Side-chain requirements of a minibinder against FlhE

A binding site made largely of loops poses a mixed chemical problem: a partner must cover scattered nonpolar side chains while accommodating backbone groups and charges that would otherwise face water. The site considered here, on the flagellar protein FlhE from Pectobacteriaceae, combines such loops with a small patch of strand surface.

Target sequence: MIKPCALLLLLATQTAQAVDGSWDGEGANLVISQRGIAKASPVMRAKGNTPPGHVITSVYWRYKLQTTPPRGLQVALCSAGLCVPLEGGSGSTRALQGVDAGNPLYLLYHLPGKGPIKPPVRVLTYQLLVNYSQRQ

Starting design: SEERREKLRQQLIEEAKQFYKELVKRYEEGKVDDEFYEEFKEFIFDLKEAAEAGNLSEEELYIKLSELRFSMMWFLKDFQ

Predicted structure:
């Protein structure tokens, strides 16, 4: 006797929106030497074309400093002048969701206060993983 | 695009001028010392001169605008 249903619930999978793709970027040796003056990384961009109609869904970041982070270090992730704060040396953010998937990104570092930073803050490495999907 | 690049270039020049006015104001009020004034003046003028030279790409202009705007935001918070 056959039975109905094991409606194996392919239906249950209908809620997950798959990430359509990703690109990564990296750099090294960014030096922040003056309190009160923000310092940006060079841009990071996809190595090839991103598909049209696709937007960022999330960005994972990671950077390593030569020394422990000084108190008050502010870090932001930016695209075309839109900057969003990052907390800590690694994590993920959805604050750029909806930005065109092909936009270059950069990091921006700032340490408040006055005077030279001694020793300078050195970002040994920084990395992004940018996830994107078709807009909707 | 060349139109957006030129718009950004003009924005960098104008916002650098605005930041310098705010810096001079606080310097004349005694809120910032000579060393601070000279360091920030050099930062602001370096950005303005780079924009005026006219050879920055759109991406470089966004980077420099981000440095200027973020620095100005914190300056205004610190030196009301």
């Amino acid at each position: 006797m056959i039975k109905p249903c094991a409606l194996l619930l392919l239906l249950a999978t209908q809620t997950a929106q798959a990430v359509d793709g990703s690109w990564d970027g990296e750099g090294a040796n960014l030096v922040i030497s003056q309190r009160g003056i923000a310092k940006a990384s060079p841009v990071m961009r996809a190595k090839g074309n991103t598909p049209p109609g696709h937007v960022i869904t999330s960005v994972y970041w990671r950077y390593k400093l030569q020394t422990t982070p000084p108190r008050g270090l502010q870090v932001a992730l930016c695209s075309a002048g839109l900057c969003v704060p990052l907390e800590g040396g690694s994590g993920s953010t959805r604050a750029l969701q909806g930005v065109d998937a092909g936009n270059p990104l950069y990091l921006l570092y700032h340490l408040p206060g006055k005077g030279p930073i001694k020793p300078p803050v050195r970002v040994l490495t920084y990395q992004l993983l940018v996830n994107y999907s078709q807009r909707q | 695009s060349e139109e957006r690049r030129e718009k950004l270039r003009q924005q960098l020049i104008e916002e650098a001028k605005q930041f310098y006015k705010e810096l001079v104001k606080r310097y004349e009020e005694g809120k910032v010392d000579d060393e601070f004034y000279e360091e920030f003046k050099e930062f602001i003028f370096d950005l303005k001169e780079a924009a005026e030279a006219g050879n920055l790409s759109e991406e470089e202009l966004y980077i420099k605008l981000s440095e200027l705007r973020f620095s100005m935001m914190w300056f205004l918070k610190d030196f009301q």

The binder is a helical protein of 80 residues that meets FlhE mainly through its second and third helices. All structures and binding outcomes below are computed predictions, not measurements. Each variant is made from, and compared with, the best design up to that point, called the current lead.

1. The first variant combines F36W and F43I in helix 2, where F36 rests against target K114 and F43 against target I37. Our model estimates that the pair diminishes binding, and the starting design remains the current lead. No reliable pose emerges. A larger ring may fit poorly beside the target lysine, but its effect cannot be separated from that of the isoleucine.

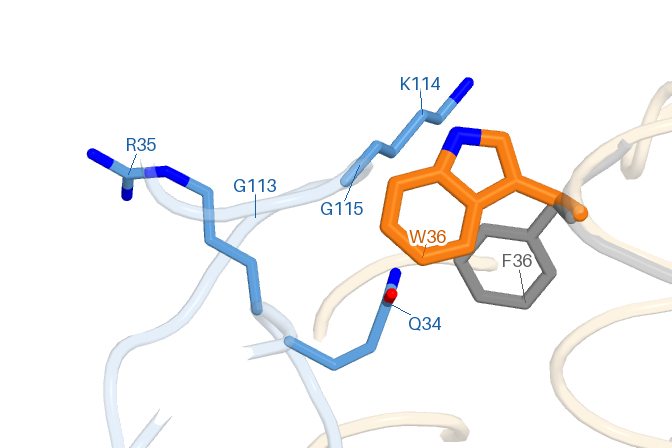
F36W laid onto the earlier pose, with the old side chain gray, the new one orange and target residues including G113, K114 and G115 blue. Only one of the repeated predictions is pictured each time, with dashes for its possible hydrogen bonds; the description keeps to bonds found in a majority of the models.

2. I63F alters a helix 3 residue that lies against target V43 and Y106. Per the model, it probably impairs recognition of the target, so isoleucine stays. The new contacts are uncertain, although a rigid, flat ring plausibly needs more room than this space offers.

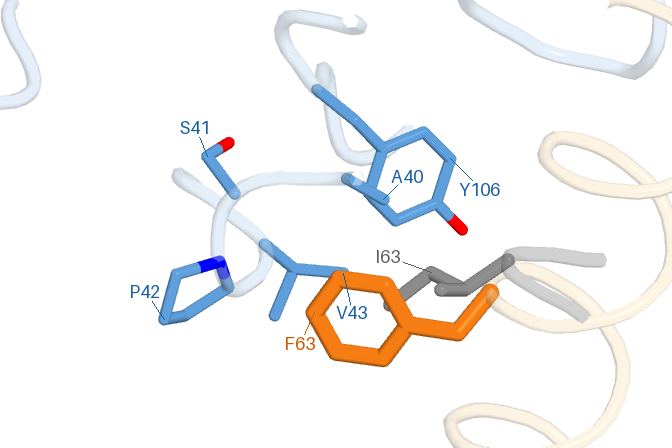
I63F beside target P42, V43 and Y106.

3. Y62F removes the hydroxyl from a helix 3 tyrosine that touches target A80. The prediction places this variant about level with the current lead, and it is not adopted. The hydroxyl appears to matter little in this background, though there is no dependable structure to show where the ring settles.

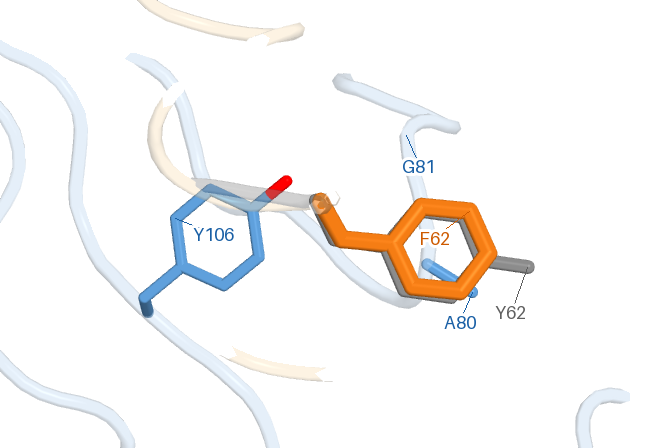
Y62F near target A80, G81 and Y106.

4. E67Y replaces a helix 3 glutamate that runs along target A38, K39 and A40 and hydrogen-bonds to the backbone of that last residue. Here the edit lowers predicted binding and is dropped. The complex cannot be modelled with confidence. A likely cost is the carboxylate, a strong acceptor for a backbone amide that a bulky phenol would struggle to replace.

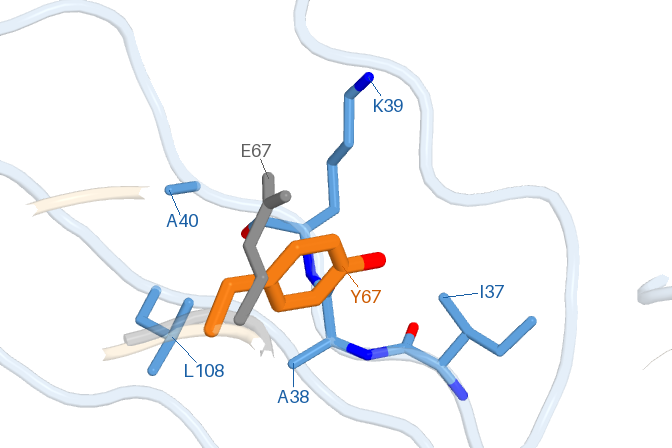
E67Y laid onto the earlier pose beside target A38, K39 and A40.

5. F43M and F70I exchange two rings for aliphatic side chains. F43 contacts target I37, while F70, in helix 3, covers target A38, L108 and H110. With both edits in this binder, modelled binding goes down, and neither is kept. The pose is unresolved. Isoleucine may be too short to cover the target's strands, but either edit could contribute.

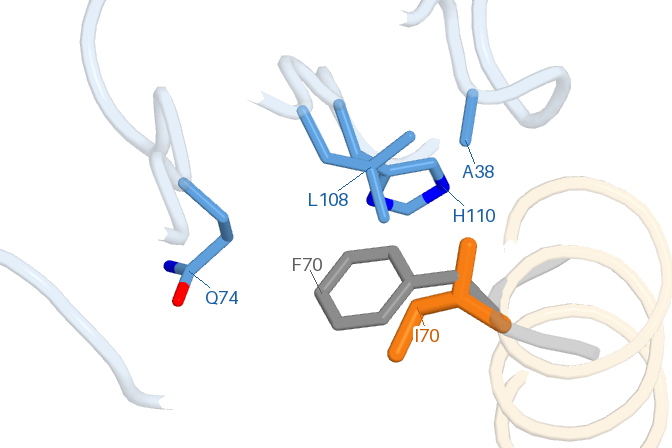
F70I laid onto the earlier pose near target A38, L108 and H110.

6. E39K and E59Y replace two acidic residues. E39, in helix 2, only grazes target Q34 and I37, whereas E59, in helix 3, forms a salt bridge with target R45 and touches target P104. Our model estimates that the combination weakens binding, so both glutamates stay. No trustworthy geometry is available, but losing an ion pair and adding positive charge near a site bearing lysines and arginines are both plausible penalties.

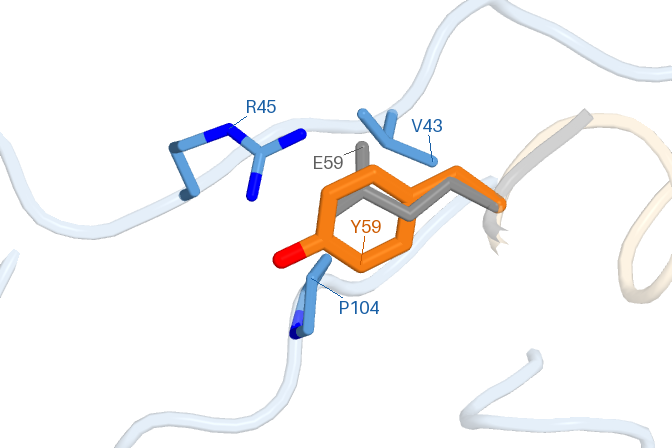
E59Y laid onto the earlier pose near target V43, R45 and P104.

7. E67D shortens by one methylene the side chain that reaches the backbone of target A40. Per the model, this probably impairs recognition, and the current lead stands. Although the variant cannot be placed reliably, the result suggests that charge alone is insufficient, and that glutamate's length serves both the hydrogen bond and the packing along the target loop.

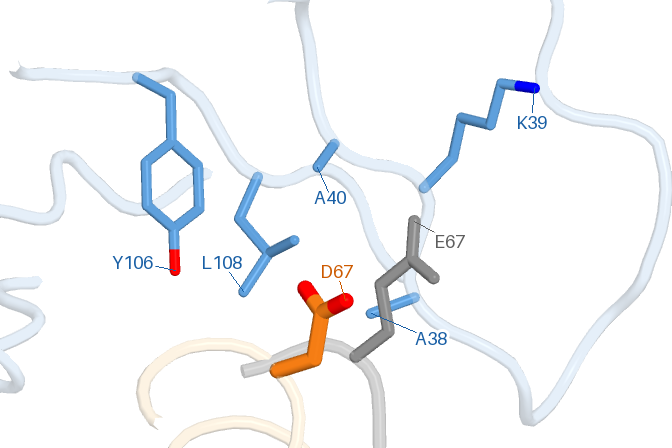
E67D alongside target A38, K39 and A40.

8. F43V puts a small branched residue in place of the ring that meets target I37. Its computed binding is roughly equal to that of the current lead, which is retained. The valine's contacts are unknown, but a ring seems dispensable here. This casts some suspicion on F36W and F70I in variants 1 and 5, without isolating either.

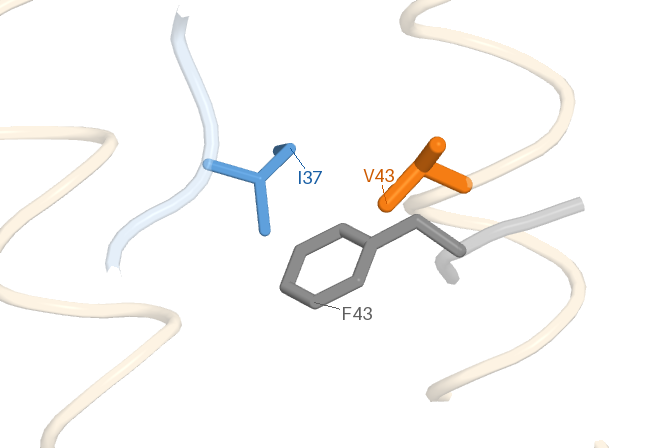
F43V next to target I37.

9. E67F and W74L both fall in helix 3, where E67 follows the target loop from A38 to A40 and W74 leans on target Q74 and H110. Here the edits lower expected binding and are discarded. No convincing pose results. Phenylalanine cannot make glutamate's hydrogen bond, which could account for the decline and leaves the effect of leucine open.

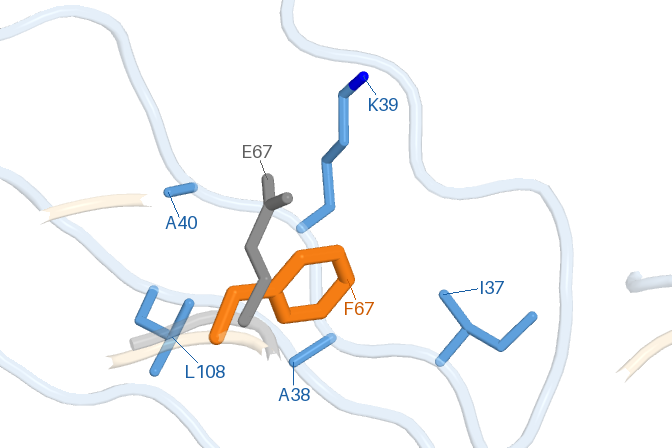
E67F laid onto the earlier pose beside target A38, K39 and A40.

10. E35H changes a helix 2 residue with no persistent target contact, and Y62R replaces the ring beside target A80. When both are made, predicted binding goes down, so the starting design still leads. The bound arrangement is uncertain. A flexible, charged arginine may be a poor partner for alanine's methyl group, although the pair also makes the binder more positive overall.

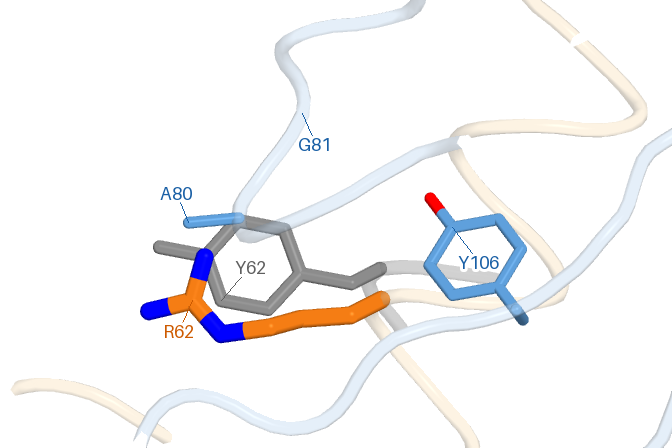
Y62R near target A80, G81 and Y106.

11. W74M replaces the indole lying against target Q74 and H110 with a slender thioether. Our model estimates that this boosts binding, and the variant becomes the current lead. M74 keeps the contact with target H110, while binder F70 now meets target Q74. A flexible, still nonpolar side chain probably lets this part of helix 3 settle more comfortably than tryptophan allows.

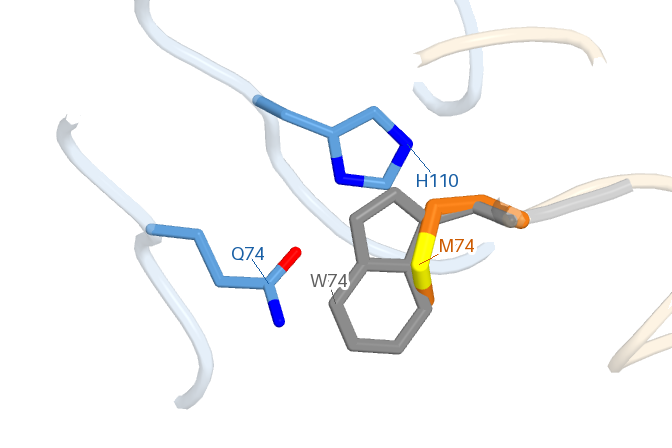
Binder edit W74M beside target Q74 and H110.

12. F70Y adds a hydroxyl to the ring that now contacts target A38, Q74, L108 and H110. Per the model, it greatly enhances recognition, and it is carried forward with W74M. Y70 retains target L108 and H110 and trades the other two for target C83. Binder S66 also reaches target L108, and M74 gains target G36 and P112. No new hydrogen bond is evident, so the benefit may come from better seating of the ring and its neighbours.

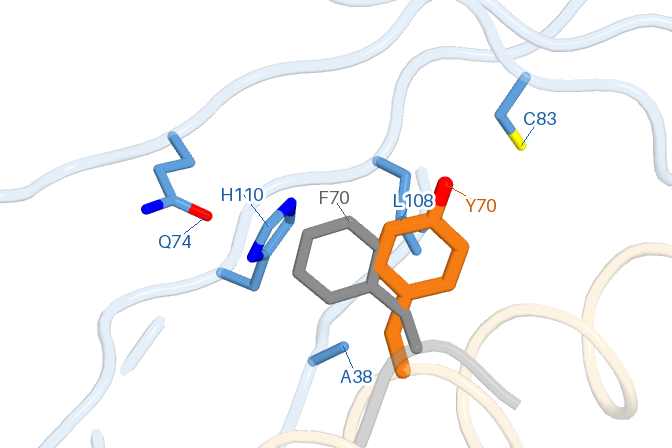
F70Y among target A38, Q74, C83, L108 and H110.

13. S71T adds a methyl group to a helix 3 serine that hydrogen-bonds to the backbone of target A38. The calculation places it about level with the current lead, so serine stays. Threonine preserves the bond and touches target I37. Polar contacts appear with target K114 and G115, while several packing contacts, including that of Y70 with target C83, disappear. These changes may roughly cancel.

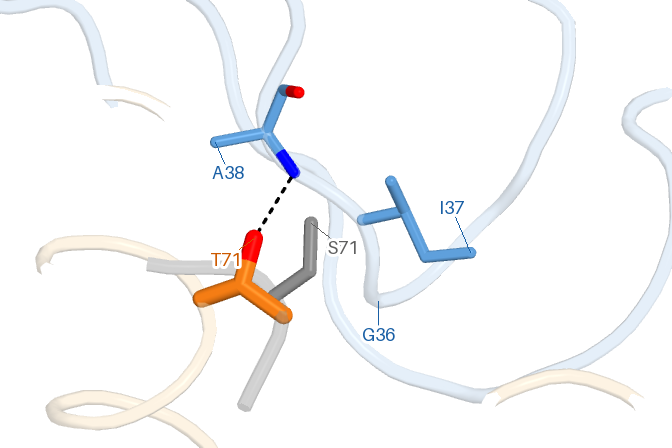
S71T beside target G36, I37 and A38.

14. Y62F is now made in the lead carrying Y70 and M74, where Y62 touches target A80 and hydrogen-bonds through its backbone to target Y106. Here the edit sharply lowers predicted binding and is rejected. F62 keeps both interactions, and the shifts elsewhere largely resemble those tolerated in variant 13, so the contacts do not explain the loss. Comparison with variant 3 suggests that an edit's effect depends on the surrounding design.

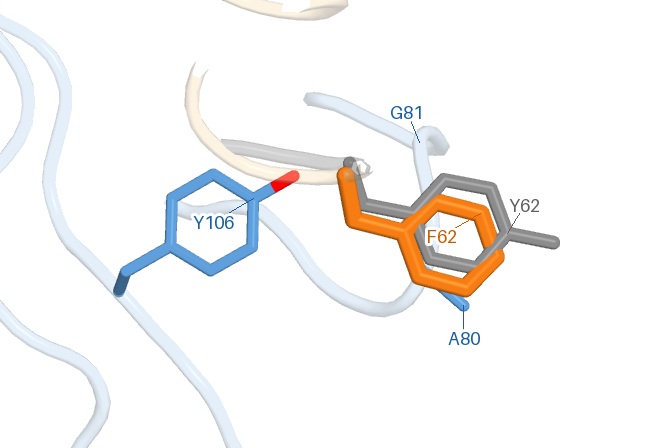
Y62F with target A80, G81 and Y106.

15. F40L and F43L reduce two helix 2 rings to leucines. F40 lies against target G36 and I37, and F43 shares the latter. With both edits made, modelled binding goes down, and the pair is set aside. L40 keeps only target I37, L43 meets target Q34 and I37, and Y70 leaves target C83. Removing both rings may loosen the packing by more than new salt bridges from binder D33 and E35 to target K114 can repay.

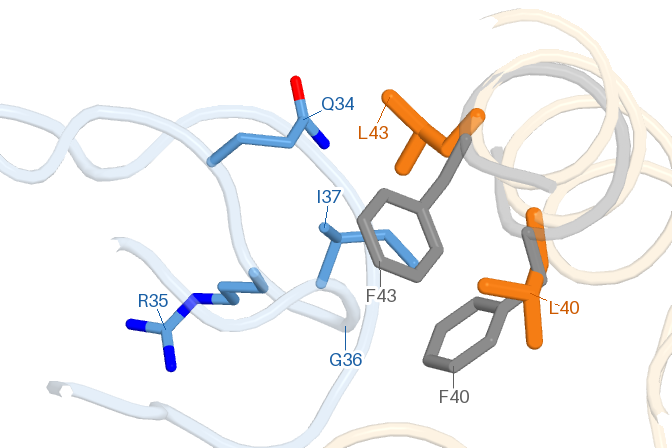
F40L and F43L near target Q34, G36 and I37, with the old binder laid onto the new pose.

16. E39S shortens a residue touching target Q34, while I63Y introduces a phenol where isoleucine fits against target P42, V43 and Y106. Our model estimates that together they diminish binding severely, and the current lead is unchanged. No credible pose is found. The result agrees with I63F in suggesting that position 63 accommodates rings poorly, although E39S may share responsibility.

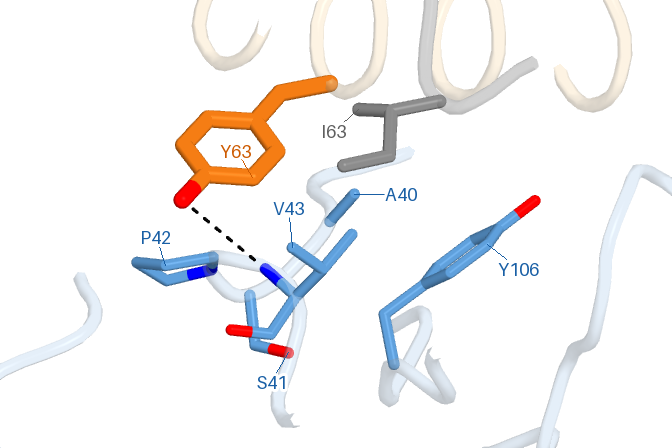
I63Y beside target P42, V43 and Y106.

17. F40L is paired with D78M. F40 contacts target G36 and I37, and D78, at the end of helix 3, hydrogen-bonds to the backbone of target G113. Per the model, the pair probably enhances recognition, and this variant becomes the current lead. L40 retains target I37, and M78 lies along target G113 and K114. Binder D33 gains a salt bridge to that lysine as F79 leaves it, E59 gains target V43, and M74 loses target P112. Methionine against lysine's aliphatic stem may be worth more than the former hydrogen bond, but neither edit is tested alone.

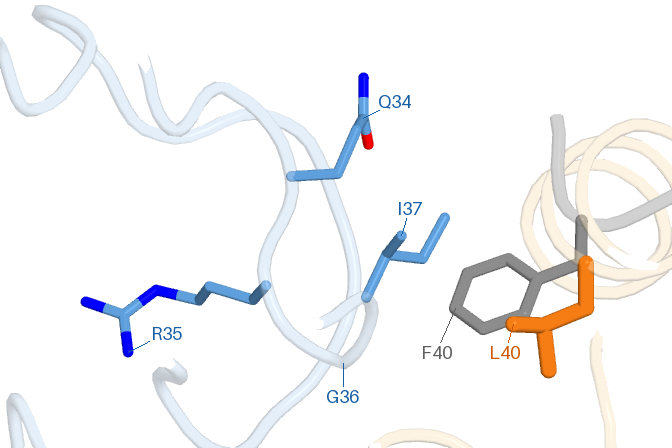
F40L near target Q34, R35, G36 and I37.

18. E67F is made by itself, at the glutamate that still follows target A38, K39 and A40 and bonds to the loop's backbone. The prediction places it far below the current lead, and glutamate is retained. The new contacts cannot be established, but as with tyrosine and aspartate, the likely cause is the absence of a carboxylate at the required distance.

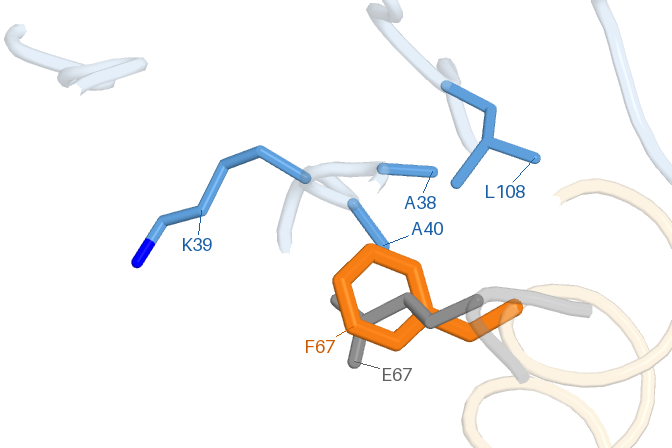
E67F beside target A38, K39, A40 and L108.

The best design overall is variant 17, which carries F40L, F70Y, W74M and D78M. Its predicted binding is far better than that of the starting design, and its interface is modelled with confidence.

Final design: SEERREKLRQQLIEEAKQFYKELVKRYEEGKVDDEFYEELKEFIFDLKEAAEAGNLSEEELYIKLSELRYSMMMFLKMFQ

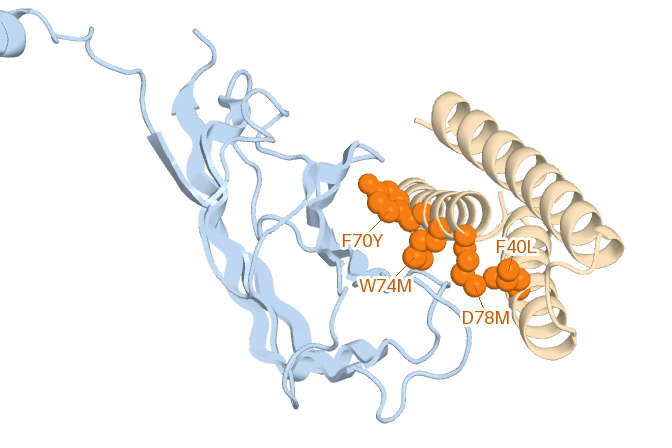
The whole final complex, with the target pale blue, the binder pale orange and the side chains that differ from the start as orange spheres.

The predictions favor an interface carried mainly by helix 3. Against the target's strands, they prefer tyrosine at binder position 70, covering target C83, L108 and H110, with a flexible methionine instead of tryptophan at 74. Along the neighbouring target loop, they favor glutamate at 67 to reach the backbone of target A40, and a compact isoleucine at 63 against target V43 and Y106. Tyrosine is strongly preferred to phenylalanine at 62 once Y70 and M74 are present. Small hydroxyl residues at 66 and 71 supply hydrogen bonds, and E59 pairs with target R45, although the need for these interactions is not tested separately.

Around this centre, helix 2 offers nonpolar side chains to target I37, and leucine at 40 is favored together with methionine at 78, which joins binder D33 and F36 around target K114. The predictions argue against rings at 63 or 67, a shorter acid at 67, and leucines at both 40 and 43. More tentatively, because the evidence comes from paired edits, they also discourage a larger ring at 36, isoleucine at 70 and positive charge at 39 or 62.